The binder covers a surface of peptide-methionine (R)-S-oxide reductase from Chamydomonadales algae that is built mostly from loops. It offers a greasy stretch of isoleucine, proline and methionine, a neighbouring aromatic patch, and scattered arginines and aspartates. All structures and outcomes here are computed, and none is measured.

Target sequence: MGAKQSKGWAPSPSADVERRIAAGSCMDVTPLTEAQREEAAAALPQASKFIVLQHGTERPFSGSTVNGYPHNHKGKGTYVCALGGLPVFSSDTKFESGTGWPSFYAPFDPEHIIEVPDFSIPMMPRVEVLDRRSGAHLGHVFDDGPRPTGKRYCINAAALRFVPQGEPLE

Starting binder, a 64-residue minibinder: MSRSELRREKKKLLRYFMKRFDKFEKYGGDKAKKKKLRREFEAFLAELEHDGFSFKKLMEEVEQ

The binder has three helices. Helix 2 makes most of the contacts, running from target D144 past W101 to target R59, while helices 1 and 3 close around the target's I121–M124 loop. Each trial is built on and compared with the reference, the best design so far.

Trial 1, R38V, is predicted to be tolerated. Binder R38, on helix 2, lies against target M124 and forms a salt bridge with D143. Valine gives up the bridge, keeps M124 and also touches F142, so nonpolar contact may make up for the lost charge pair. The reference keeps arginine.

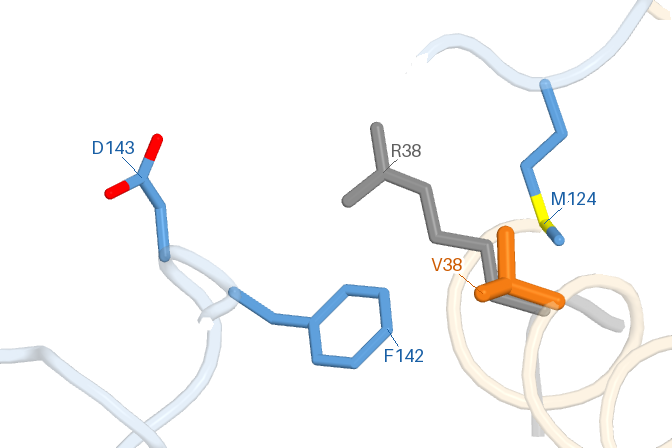
R38V beside target M124, F142 and D143, with the old side chain gray, the new one orange and the target's residues blue. The close-ups each come from a single predicted structure, whose polar contacts are dashed; the text counts only contacts that most of the models share.

Trial 2, R39E+E49M, underperforms in silico, and the complex cannot be modelled reliably. Both positions are on helix 2. In the reference, R39 rests on target T99 and R152 and pairs with D144, while E49 hydrogen-bonds to the backbone of target T57. Glutamate at 39 would face a like charge, and methionine cannot replace that hydrogen bond. Either edit could be responsible.

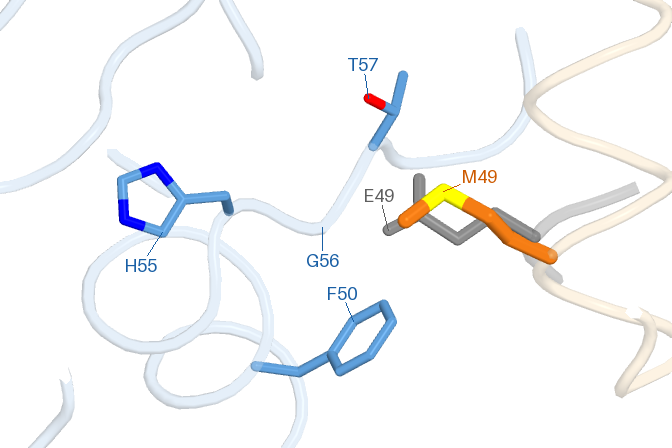
E49M with target F50, H55, G56 and T57.

Trial 3, F55Y, leaves the score about level. On helix 3, F55 covers target I121 and P122. Tyrosine covers I121 and M123 instead, and binder M59 loses its hold on M123. Contacts seem to be redistributed with no net gain, and phenylalanine stays.

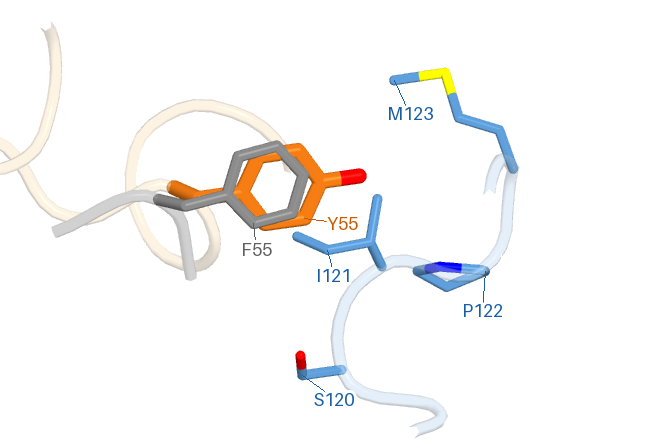
F55Y along target S120, I121, P122 and M123.

Trial 4, E47D+E49D, is predicted to be tolerated. Both helix 2 acids become one carbon shorter. D47 no longer lies against target R59 but retains the salt bridge to it, and D49 still bonds to the T57 backbone. The carboxylates appear to matter more than their reach. The reference is unchanged.

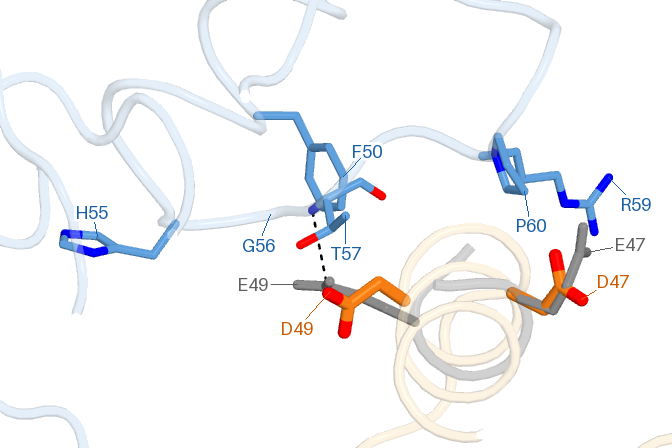
E47D+E49D near target F50, T57, R59 and P60.

Trial 5, E49L, is far inferior by the score, with no dependable placement of the binder. Leucine has no side-chain group that can bond to the target T57 backbone. Since aspartate is accepted here and both variants with a nonpolar residue fare worse, this polar contact probably helps anchor helix 2.

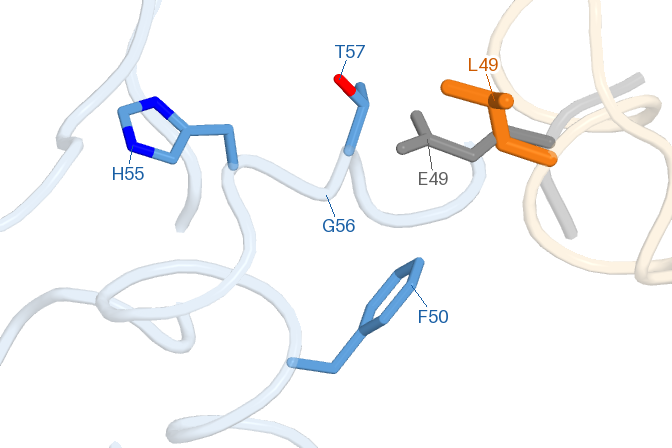
E49L with target F50, H55, G56 and T57.

Trial 6, K19E, is neutral in silico. Neither lysine nor glutamate at this helix 1 position touches the target consistently, which fits the indifference to charge reversal. Binder H50 picks up contact with target E58, to no evident benefit, and the edit is not kept.

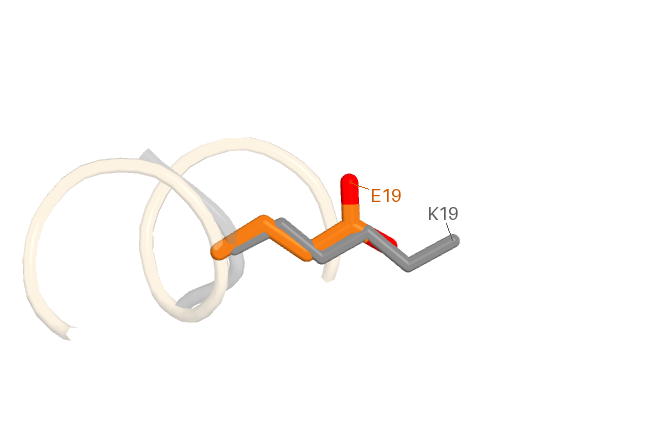
K19E, with no target residue close enough to be drawn.

Trial 7, E42K, is predicted to be severely damaging, and the binding pose becomes uncertain. E42, in the middle of helix 2, sits against target W101 and F142 and forms a salt bridge with R152. Lysine would bring a positive charge close to that arginine and to target R126, so repulsion is a likely cause.

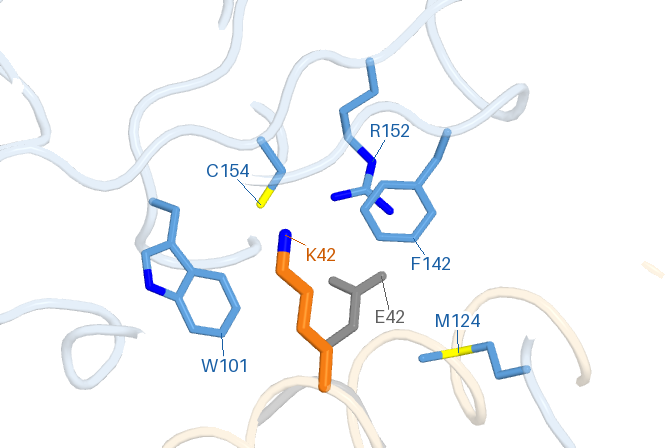
E42K laid onto the reference pose, with target W101, M124, F142 and R152.

Trial 8, K35H, outperforms the reference in silico and replaces it. Near the start of helix 2, lysine and histidine both rest against target D144. The compact ring may fit there more readily than a flexible chain, but the contacts do not explain the gain.

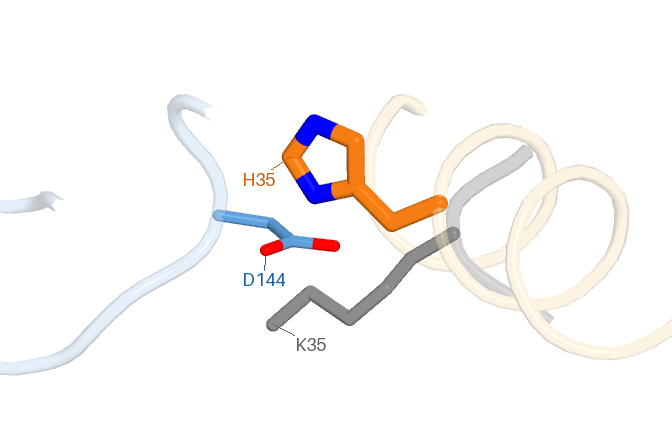
K35H next to target D144.

In trial 9, A43E is inferior by the score. This helix 2 alanine only grazes target P60 and W101, whereas glutamate presses against P60. Proline offers a carboxylate no partner, so the closer contact may cost more in lost water interactions than it returns. Alanine stays.

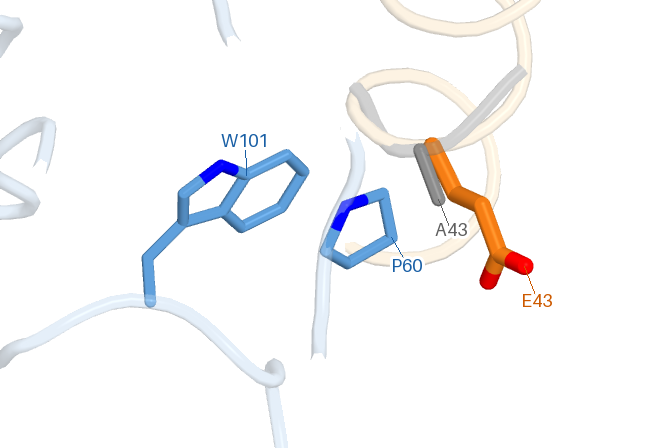
A43E with target P60 and W101.

Trial 10, E47W, underperforms in silico, leaving the binder's placement in doubt. E47 lies along target R59 and pairs with its charge. Tryptophan can in principle stack on arginine, but it is bulky and cannot form a salt bridge. Together with the tolerance of aspartate, this suggests that an acid suits the position.

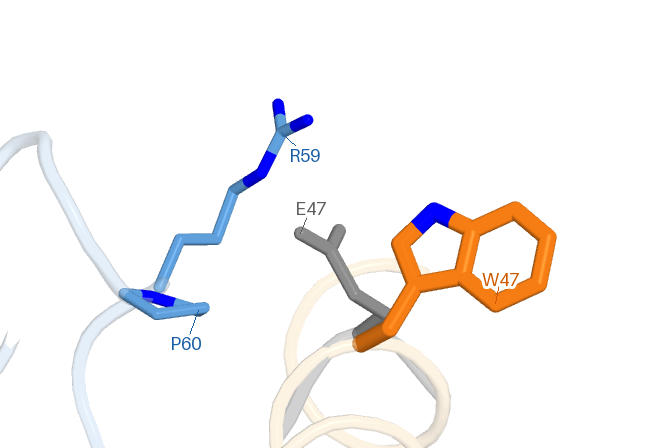
E47W beside target R59 and P60.

Trial 11, E42M, is predicted to be advantageous and enters the reference. In the model carrying H35, E42 contacts target W101 and R126, and its salt bridge is now with R126. Methionine surrenders the bridge but nestles among W101, M124, R126 and F142. A flexible, uncharged chain plausibly fills this largely nonpolar pocket better than glutamate, while avoiding the repulsion expected for lysine.

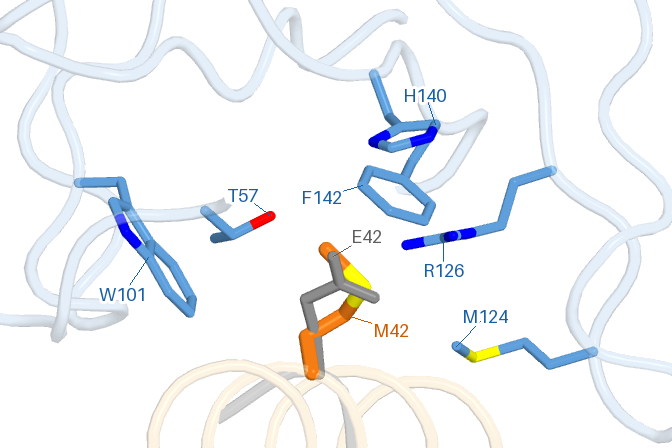
E42M among target W101, M124, R126, H140 and F142.

Trial 12, R38L, is far inferior by the score. Arginine in this reference contacts only target M124, and leucine does the same, although binder F55 loses touch with target P122. These contacts do not account for so large a drop. Valine is tolerated in the starting design, so neither lost charge nor nonpolar character is a sufficient explanation. Leucine's shape or the intervening edits may matter.

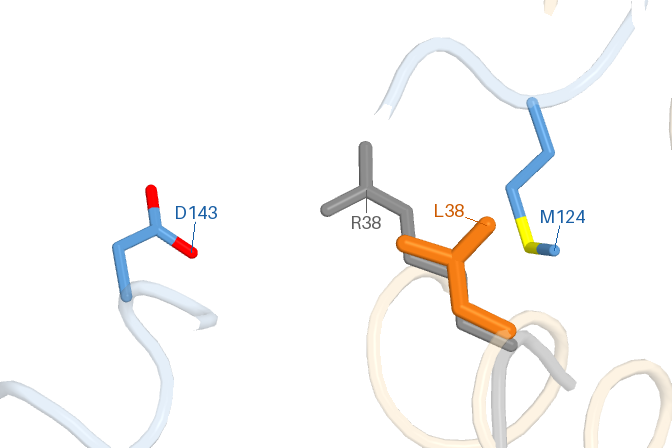
R38L with target M124 and D143.

Trial 13, H50N+M59Y, is superior by the score, and both edits are carried forward. Late in helix 2, H50 simply leans on target R59. Asparagine keeps that contact, bonds to the T57 backbone and makes a backbone hydrogen bond with R59. On helix 3, M59 touches target M123, whereas tyrosine spans P122 and M123, and binder F55 now reaches M123 too. Added hydrogen bonding and broader nonpolar cover are both plausible benefits, and this trial cannot separate them.

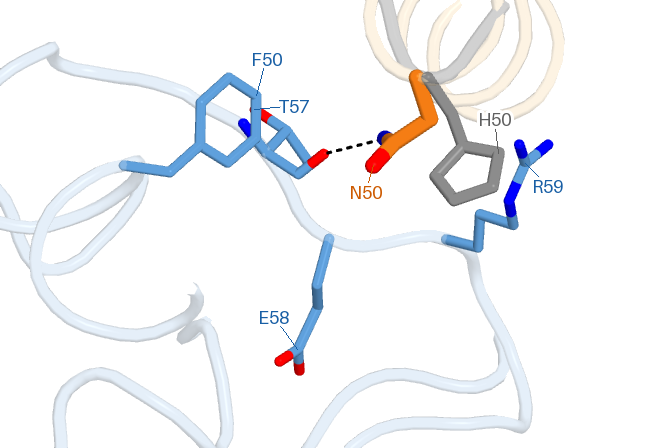
H50N with target F50, T57, E58 and R59.

Trial 14, K33E, underperforms in silico and is dropped. Neither residue at this helix 2 position makes lasting contact with the target, so the contacts offer no explanation. An effect on the helix or on long-range electrostatics is possible.

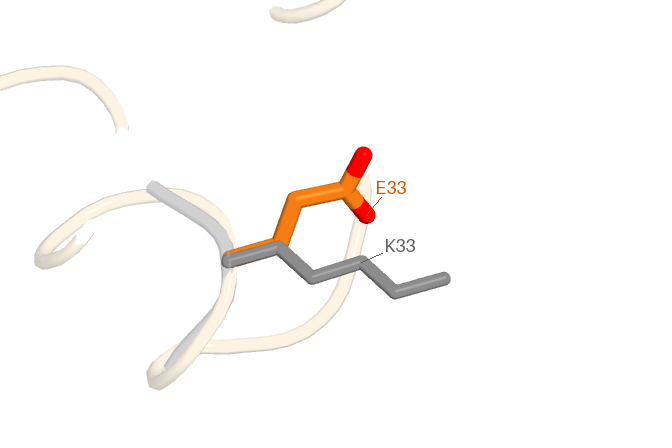
K33E, with no target residue near enough to be shown.

For trial 15, Y59L, the prediction is heavy damage. Leucine keeps target P122 but misses M123, which both tyrosine and the original methionine reach. Elsewhere, binder F55 loses P122, and binder R38 and R39 lose hydrogen bonds to the backbones of target P125 and D144, although R38 regains its bridge with D143. The shorter, branched side chain seems to unsettle the interface well beyond its own site.

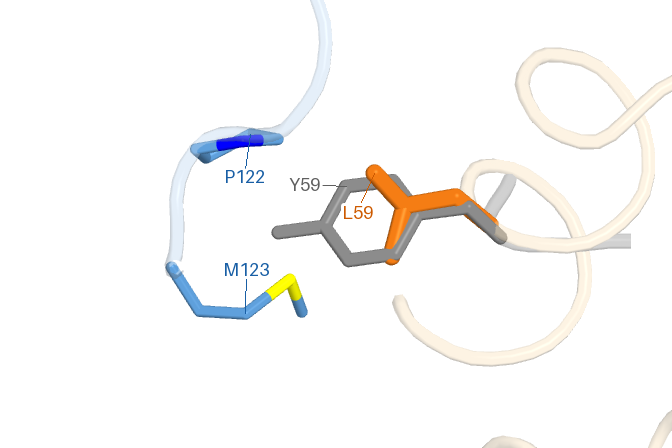
Y59L against target P122 and M123.

Trial 16, F21E+F41Y, falls far below the reference in silico and yields no trustworthy complex. F21, on helix 1, covers target M123 and M124, and F41, on helix 2, covers both of these and I121. The edits would put a charge and a hydroxyl into this greasy cluster. Burying polar groups is probably costly, but the blame cannot be assigned to either one.

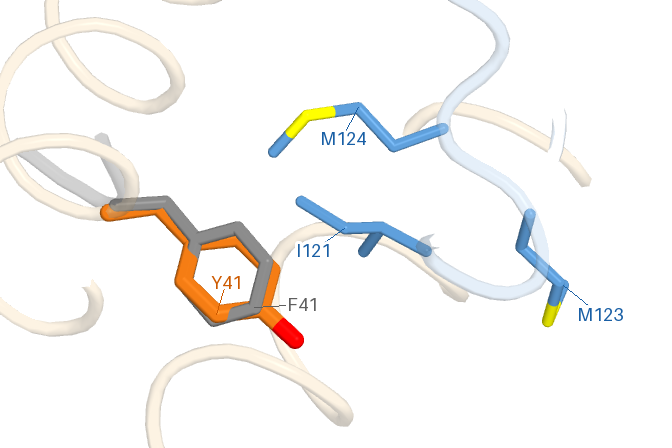
F41Y with target I121, M123 and M124.

Trial 17, F41M, is superior by the score and becomes the reference. Methionine touches only target M124, giving up phenylalanine's contacts with I121 and M123. Binder R38 meanwhile exchanges its bond to the target P125 backbone for the D143 salt bridge. A slimmer side chain that remains nonpolar may let the loop settle more comfortably, so fewer contacts need not mean a poorer fit.

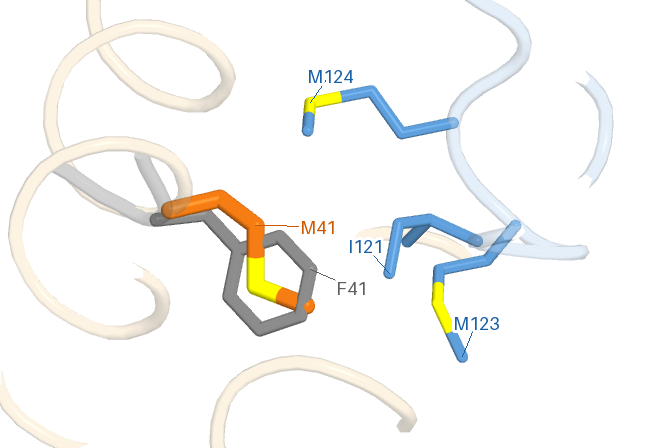
F41M with target I121, M123 and M124.

Trial 18, A43L+E47R, is predicted to be strongly damaging, and the pose cannot be established. Leucine adds bulk where alanine just brushes target P60 and W101, and arginine replaces the partner of target R59 with a like charge. Crowding and repulsion both fit the earlier trials at these positions, but their shares are unknown.

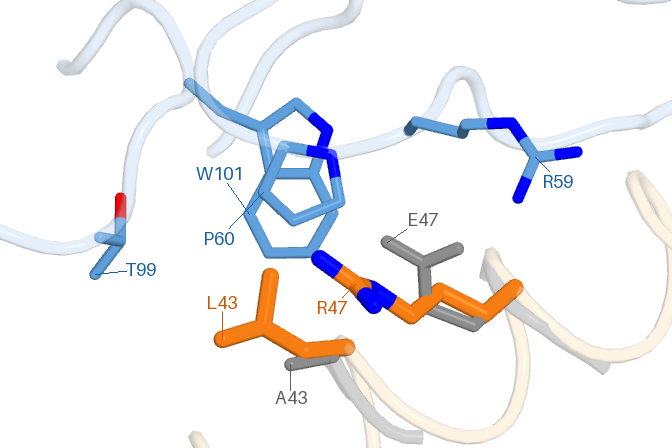
A43L+E47R laid onto the reference pose, with target R59, P60, T99 and W101.

The best design overall comes from trial 17 and carries K35H+F41M+E42M+H50N+M59Y. It far outperforms the starting binder in silico, and its interface is predicted with confidence.

Final sequence: MSRSELRREKKKLLRYFMKRFDKFEKYGGDKAKKHKLRREMMAFLAELENDGFSFKKLYEEVEQ

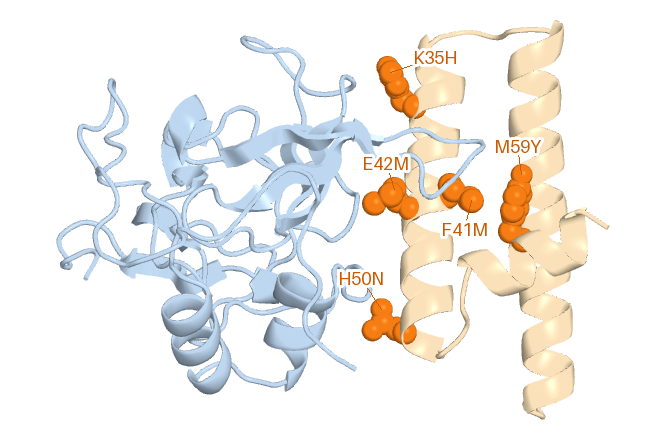
The final complex, with the target pale blue, the binder pale orange and the side chains that differ from the start as orange spheres.

The predictions favor a nonpolar centre with polar anchors at either end. Binder M18, F21, M41, L45, F55 and Y59 enclose the target's I121–M124 loop. Methionine is preferred to phenylalanine at 41, and tyrosine to leucine at 59. Binder position 42 is best served by methionine, which fits the pocket of target W101, M124, R126 and F142.

At one end, the predictions favor acids at binder 47 and 49, facing target R59 and the T57 backbone. N50 adds hydrogen bonds there, though its benefit is seen only together with Y59. At the other end, binder H35 rests on target D144, and R38 and R39 pair with D143 and D144.

The predictions argue against positive charge at binder 42, nonpolar residues at 49, loss of the acid at 47, and leucine at 38 or 59. They also discourage growing beyond alanine at 43, placing an acid at 33, and making 21 and 41 more polar together.